# Lysine decarboxylase from Chryseobacterium: a minibinder design review

Target, lysine decarboxylase (possibly one domain of it): MKPTREMRRLLLIGEFLAKKGFIVKNGGYRGLMEAVSKGAFQKGGIVLGYTCKSFGSTEGNAYLTENIVCENLFERLEKLISNTDVFIIQKGGVGTLSELFLALDSIRKLSKKERPRIYLIGEHWHKLKDILISFNLQNDVGLLKIVESLKKLKESL

Starting design, an 84-residue minibinder: RRKRVLVFADDSDDPEHRKIFERLFDEFIEELRKEAKAGKLTAAVIARLFLKFERRFYKEMRKKQGDEEFSDELESIDFFEARQ

The predicted pose of the binder on its target:
Amino acid sequence: MKPTREMRRLLLIGEFLAKKGFIVKNGGYRGLMEAVSKGAFQKGGIVLGYTCKSFGSTEGNAYLTENIVCENLFERLEKLISNTDVFIIQKGGVGTLSELFLALDSIRKLSKKERPRIYLIGEHWHKLKDILISFNLQNDVGLLKIVESLKKLKESL
Amino acid sequence: RRKRVLVFADDSDDPEHRKIFERLFDEFIEELRKEAKAGKLTAAVIARLFLKFERRFYKEMRKKQGDEEFSDELESIDFFEARQ
């Protein structure tokens, strides 16, 4: 099976993060999570996957250096968000949005020194910012940085 | 200590998934407008409405994948696991 454009992008993100010395966290399963894991692992990076018993399998992909097994979805989300310095949100569906807003709610209560950076990759995220502004939630929008490309993401890290 | 980066990535640009997403997103926007009319939008309220939207989205995705699997008589893939 040939990699998709998104799988290739995630592979390249993983490679970059490992080369910069970051520890890479993700959901630990296959697909795009495996792609970012592979990219980081193949460049000697540390890759933490967060699998979940309630999903029916805790077998992580082959490129995790550590598989952190969580009891349920809430523990998994808590551990994914905790002790995280940078959030990188790839082109998203619904699950990414709910995780983003839970992270925002948690982060906005932190001091500026403790706040992680949140990067949203892709022009489509501007629709979300526009919606938040139209509902007068500009303070929450200020916690997000939209980058148009992988190149711009790399320049920002 | 070394900085940690969480990469959130989800699934493909599947056109059927996009149609389901767009419809449910419009319903989500309507819910947000109702909450705004009631005078209390916060990031927490938006997050809760997204969780409702997420549950509906995955429920429809699971039904759609099950229908496709029955149609093709292929093995079932746990949609939730395959997407995580």

Every structure here is a computer model, and each design was judged by scoring its modelled interface; nothing was measured in a laboratory.

## 1. Leu6Asn

The starting design served as the first parent sequence. Its Leu6, on the binder's first strand, packed against the target's Lys25, Leu80 and Phe87, while its backbone paired with the target's Val86 and Ile88. This round's swap put a polar side chain there.

It was predicted to be neutral, so the parent sequence stayed as it was. Asn6 kept all of those contacts, and its side chain added a hydrogen bond to the backbone of the target's Leu80. That polar gain may have roughly offset the loss of a greasier side chain.

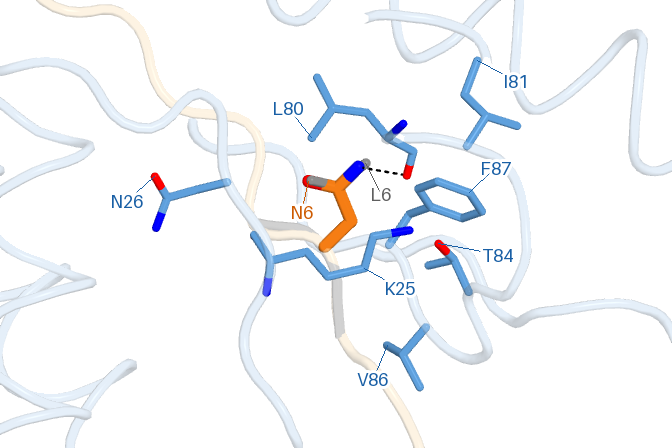
Leu6Asn, with the old side chain in gray, the new one in orange and target residues including Lys25, Leu80, Val86 and Phe87 in blue. Each close-up shows one of several predicted models, with close polar atoms joined by dashes; the description keeps to bonds found in a majority of the models.

## 2. Ala9Gly

Ala9 sat in the loop just after the first strand, its small side chain resting on the target's Leu10 and Leu32. The swap removed that side chain altogether.

By the score, the variant was superior, and it became the parent sequence. The pose shifted: the backbone of Gly9 now hydrogen-bonded to the target's Gln90, and the neighbouring Asp10 moved onto the target's Leu32, giving up its bond to the backbone of Gly93. Alanine's methyl group offers little packing, so losing it was probably cheap.

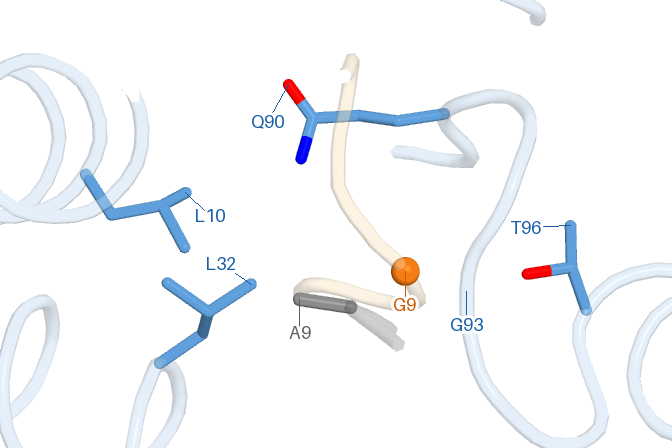
Ala9Gly beside the target's Leu10, Leu32, Gln90, Gly93 and Thr96.

## 3. Phe53Asn + Phe57Ile

Both positions lie on the binder's second helix. In the parent sequence, Phe53 had no lasting contact with the target, and Phe57 only grazed Gly92.

The pair was predicted to be deleterious and was dropped. The variant's complex could not be modelled with confidence, so its new contacts are unknown. The old ones were too slight to explain the drop, and the two swaps cannot be told apart.

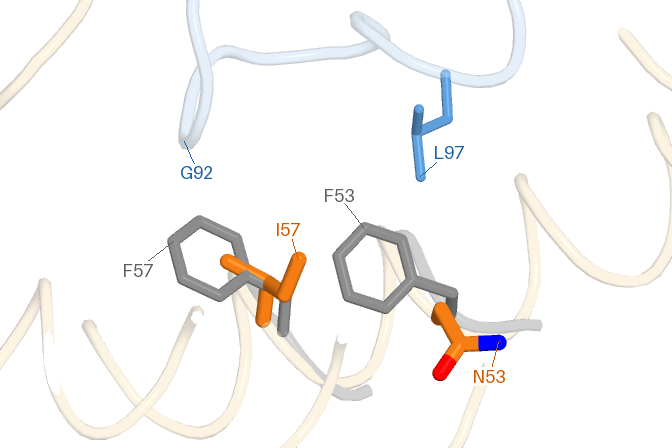
Phe53Asn and Phe57Ile, laid onto the earlier design's pose, near the target's Gly92 and Leu97.

## 4. Glu54Asn + Phe80Ile

Glu54, on the second helix, packed on the target's Gly95 and hydrogen-bonded to Ser98. Phe80, on the third helix, packed on the target's Phe74 and Leu102. One swap shortened an acidic side chain and removed its charge; the other replaced an aromatic ring with a smaller aliphatic group.

The variant came out inferior by the score, leaving the parent sequence in place. Again the model gave no reliable placement. Either the shorter residue at 54 or the lost ring at 80 could have been costly.

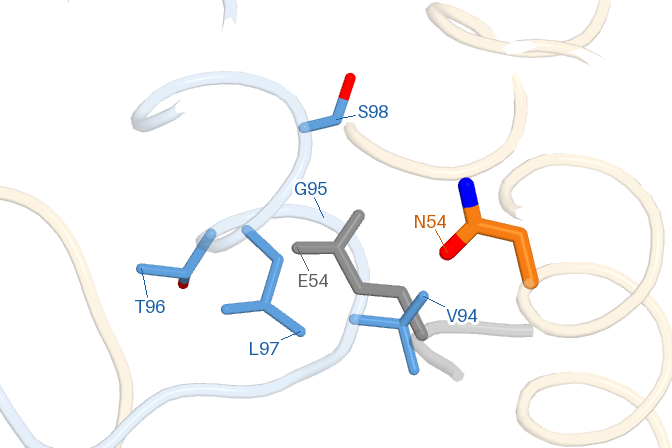
Glu54Asn near the target's Val94, Gly95, Thr96, Leu97 and Ser98.

## 5. Phe8Val + Asp10Glu

Phe8, near the end of the first strand, was held by backbone pairing with the target's Ile88 and Gln90. Asp10, in the following loop, packed on the target's Leu32. The swaps trimmed the first side chain and lengthened the second while keeping its charge.

The modelled interaction got stronger, and both swaps were carried forward. Val8 kept the backbone pairing and packed on the target's Ile89, Gly93 and Thr96. Glu10 stayed on Leu32 and gained backbone pairing with Lys91, although it also came near the target's Glu6, a like charge. A compact hydrophobic residue seems to suit position 8, but the two swaps were never separated.

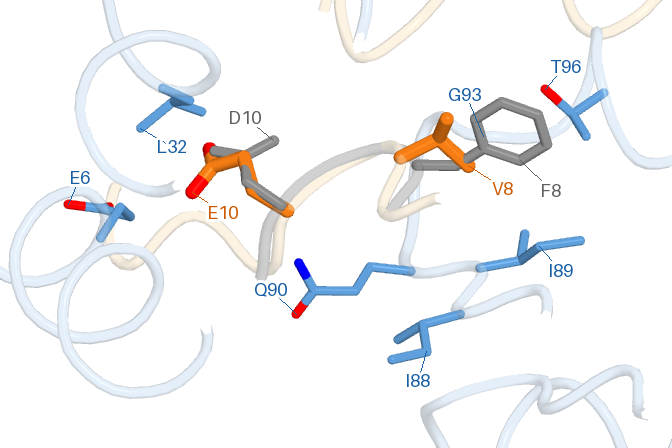
Phe8Val and Asp10Glu among target residues including Glu6, Leu32, Ile89, Gly93 and Thr96.

## 6. Leu6Asn + Asp11Asn

Leu6 still had the contacts described in the first round. Asp11, in the loop, formed a salt bridge with the target's Lys91, and its backbone hydrogen-bonded to the target's Arg9.

This combination was predicted to be deleterious, and the parent sequence did not change. Asn6 again bonded to the backbone of Leu80, but Asn11 made only faint contact with the target's Gly31, Leu32 and Met33. The binder's Asp13 also lost its salt bridge with Arg9. Giving up a negative charge opposite Lys91 may have been part of the cost.

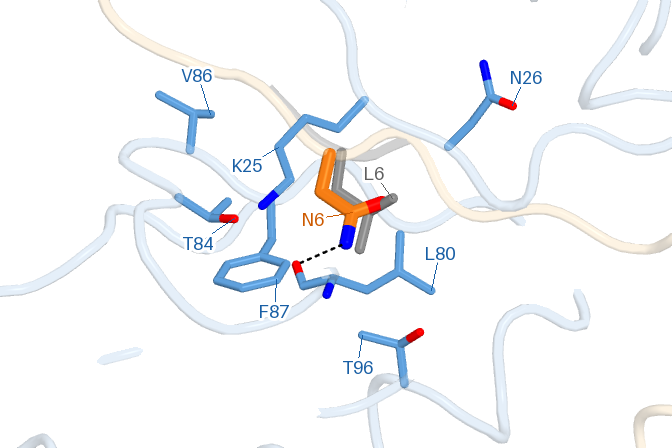
Leu6Asn, tested with Asp11Asn, near target residues including Lys25, Leu80, Val86 and Phe87.

## 7. Leu6Asn + Phe80Val

The same swap at position 6 was now joined by one on the third helix, where Phe80 packed on the target's Gly95 in the current model.

The modelled interaction became much weaker, and neither swap was kept. Asn6 held its bond to the backbone of Leu80, whereas Val80 had no lasting contact. The pose shifted, and Asp11 lost its links to the target's Arg9 and Lys91. The loss of aromatic bulk at 80 is a plausible cause, though not an isolated one.

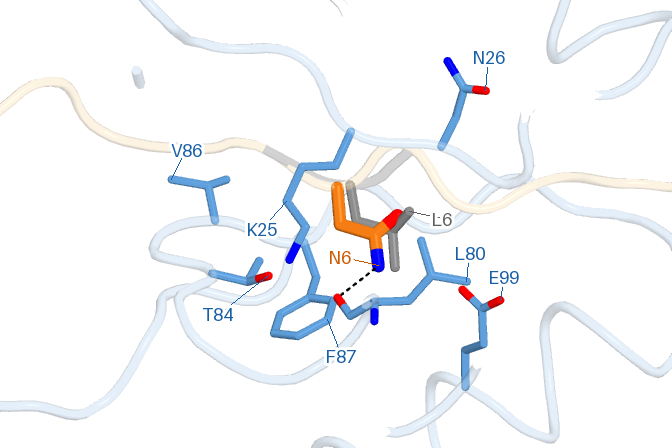
Leu6Asn, tested with Phe80Val, near target residues including Leu80, Phe87 and Glu99.

## 8. Phe53Lys + Phe80Val

Phe53 now packed on the target's Val94, and Phe80 on Gly95. This round put a charged residue at the first position and a small aliphatic one at the second.

By the score the result was inferior, and the parent sequence remained. Lys53 scarcely reached Val94, and Val80 again found no steady partner. Both swaps removed an aromatic side chain, which probably weakened the hydrophobic packing.

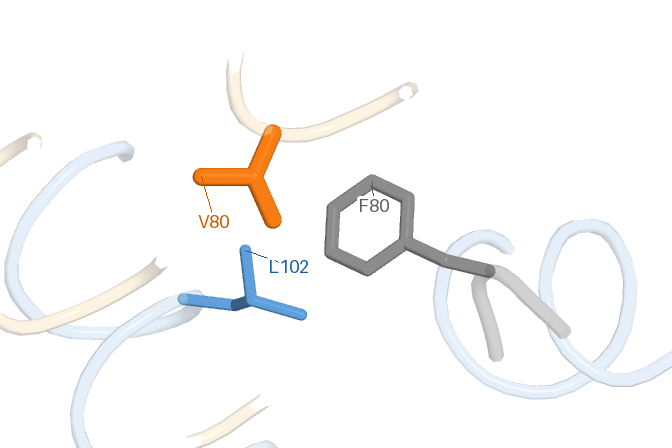
Phe80Val near the target's Leu102, with the old binder laid onto the new pose.

## 9. Phe50Met

Phe50, on the second helix, packed on five target residues: Val94, Leu97, Ser98, Phe101 and Leu128. Here it was swapped alone for a flexible, non-aromatic hydrophobic residue.

The swap was predicted to be strongly deleterious and was discarded. Met50 held on to Leu97, Ser98 and Phe101 but lost Val94 and Leu128, and the pose shifted. Hydrophobicity alone was apparently not enough; the aromatic ring seems to matter here.

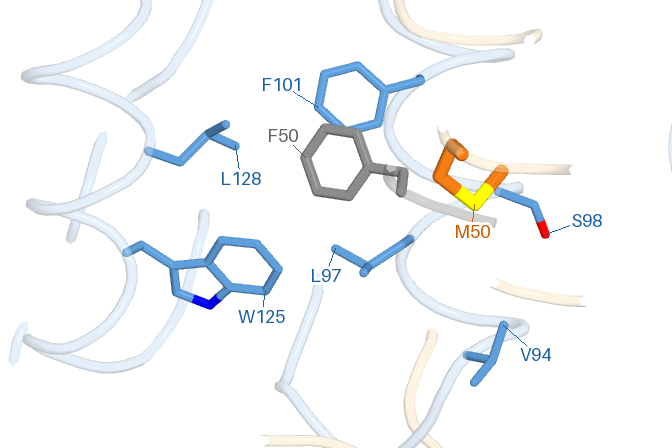
Phe50Met among target residues including Val94, Leu97, Phe101 and Leu128.

## 10. Asp11Asn + Ala43Ile

Asp11 still had its salt bridge with the target's Lys91 and its backbone bond to Arg9. Ala43, on the second helix, just brushed the target's Phe101.

The pair was predicted to be beneficial and became part of the parent sequence. Ile43 packed on the target's Leu104, Asp105, Arg108 and Asp140, while Asn11 touched Thr4 and Leu32 only lightly. The larger hydrophobic side chain at 43 probably outweighed the lost salt bridge, but neither swap was tried alone.

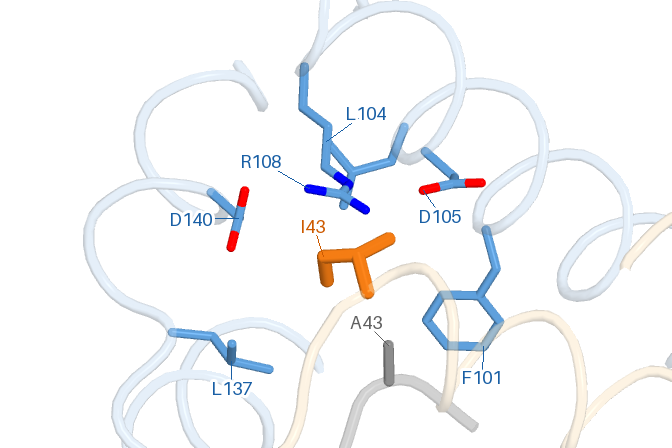
Ala43Ile beside target residues including Phe101, Leu104, Asp105, Arg108 and Asp140.

## 11. Arg4Lys

Arg4, on the first strand, packed on the target's Ile23 and Lys25, and its backbone bonded with Asp85 and Val86. The swap kept the positive charge.

It nevertheless proved inferior by the score and was not adopted. Lys4 reproduced every one of those contacts. The one loss was distant, where the binder's Phe50 left the target's Val94, so the contacts do not clearly explain the result.

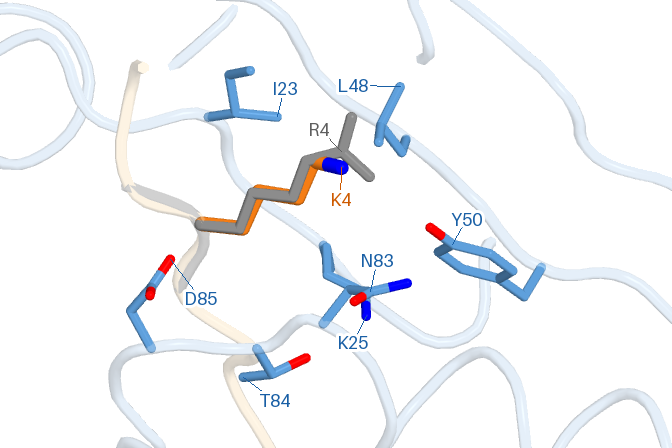
Arg4Lys near target residues including Ile23, Lys25, Thr84 and Asp85.

## 12. Leu32Phe + Phe79His

The binder's Leu32, on the first helix, packed on the target's Phe135. Phe79, on the third helix, had no steady contact.

The modelled interaction got weaker, and the parent sequence was retained. Phe32 still packed on Phe135, and His79 gained the target's Asn72. Meanwhile the binder's Phe50 lost Val94 and Ser98. The extra bulk at 32 may have disturbed the helix packing, but the pairing leaves this open.

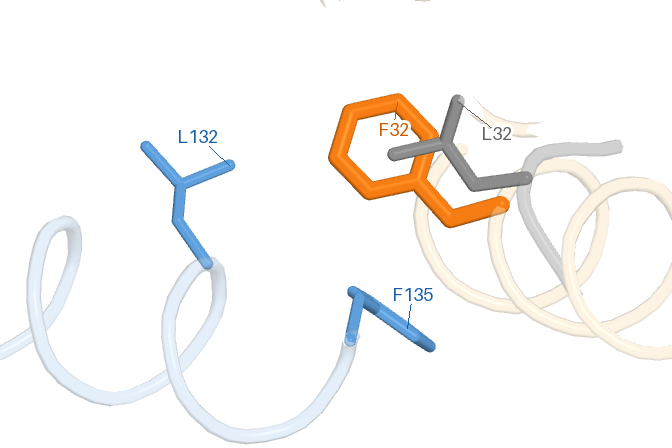
The binder's Leu32Phe near the target's Leu132 and Phe135.

## 13. Leu6Asn + Gly9Met

Leu6 retained its packing and strand pairing. Gly9 made only weak contact with the target's Leu32, Gln90, Lys91 and Thr96. This round combined the familiar polar swap with a long hydrophobic side chain in the loop.

The variant was superior by the score and replaced the parent sequence. Asn6 bonded to the backbone of Leu80 and also to Glu99. Met9 packed on the target's Leu10, Leu32, Met33 and Gln90, and the binder's Asn11 gained bonds to the backbone of Arg30 and Leu32. Met9 probably helped by covering a largely hydrophobic patch, though its share was not isolated.

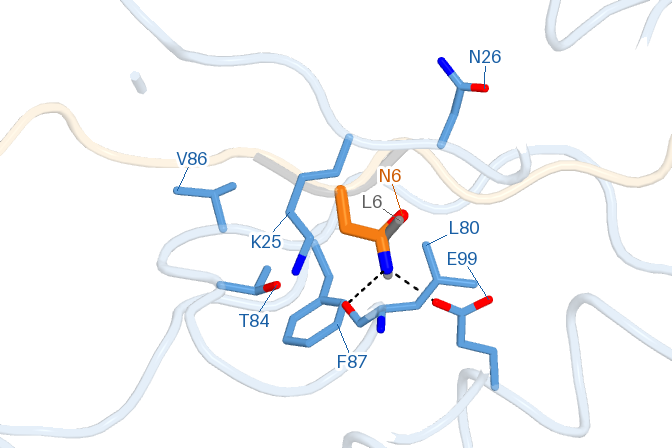
Leu6Asn, tested with Gly9Met, near target residues including Leu80, Val86, Phe87 and Glu99.

## 14. Val7His + Glu73Arg

Val7, on the first strand, packed on the target's Val36 and paired through its backbone with Lys25. Glu73, on the third helix, lightly touched the target's Ser54 and Leu73.

Together these swaps were predicted to be deleterious, and they went no further. Neither new residue kept a steady contact. The pose shifted, and the binder's Asn6 lost its bond to Glu99. A more polar side chain at 7 probably fits poorly beside Val36.

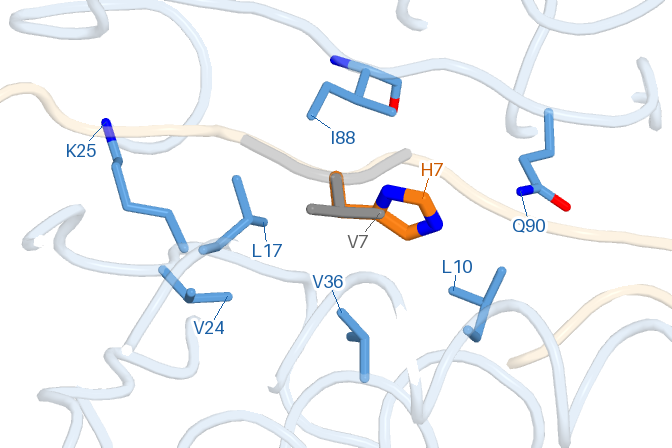
Val7His near target residues including Leu10, Leu17, Lys25 and Val36.

## 15. Arg18Gln

Arg18, on the first helix, had no steady contact with the target. The swap removed its positive charge.

The result was inferior by the score, so the parent sequence stood. Gln18 made no steady contact either, and the only recorded loss was that of the binder's Ile77 from the target's Leu73. The contacts offer no convincing explanation.

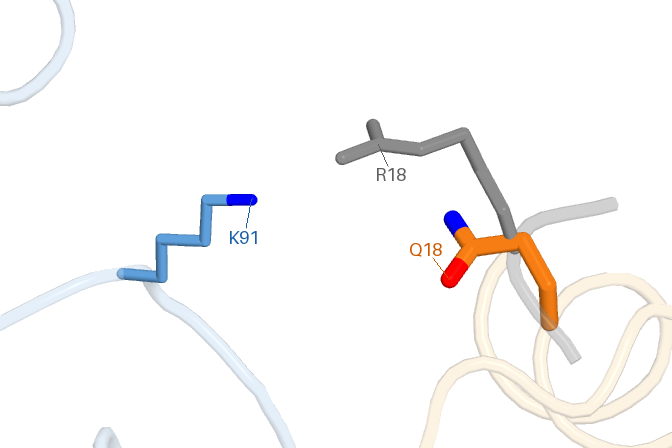
Arg18Gln near the target's Lys91.

## The resulting design

The best design overall was the one from round 13, predicted to be far better than the start. It carries Leu6Asn, Phe8Val, Ala9Met, Asp10Glu, Asp11Asn and Ala43Ile.

Final design: RRKRVNVVMENSDDPEHRKIFERLFDEFIEELRKEAKAGKLTIAVIARLFLKFERRFYKEMRKKQGDEEFSDELESIDFFEARQ

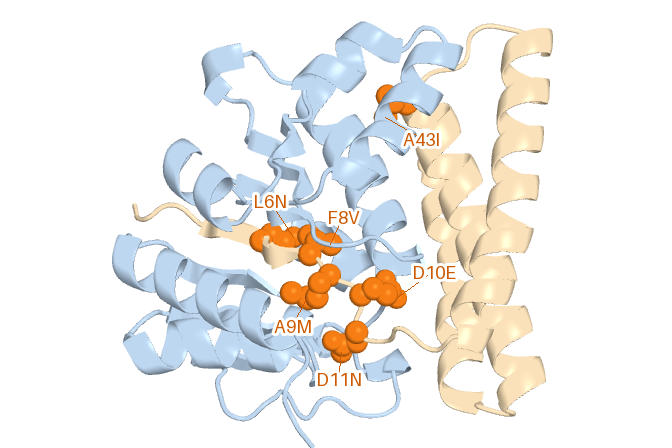
The whole final complex, with the target in pale blue, the binder in pale orange and the side chains that differ from the start as orange spheres.

## What this target wants from a binder

The predictions favor a first strand that pairs through its backbone with the target around Lys25 and from Asp85 to Gln90. Arg4 is worth keeping, since even lysine scored worse. Valine looks suitable at 7 and 8, although the evidence at both comes from paired swaps. Asparagine is tolerated at 6: it was neutral alone and varied with its partners.

In the loop, position 9 accepted glycine in place of alanine, then did better still with methionine, in company with Asn6. Glutamate at 10 also arrived in a favorable pair. Position 11 remains unsettled, because asparagine appeared in both a losing and a winning pair.

On the second helix, Phe50 is the clearest anchor and should stay aromatic. Isoleucine at 43 looks promising for reaching Leu104 and Arg108. Keeping Phe53, Glu54 and Phe57, along with Phe80 on the third helix, is the cautious choice, since every combination that changed them scored worse.

Avoid trimming these aromatics or placing polar or charged groups where they pack. Do not assume that a residue without visible contacts is free to change: Arg18Gln alone lowered the score.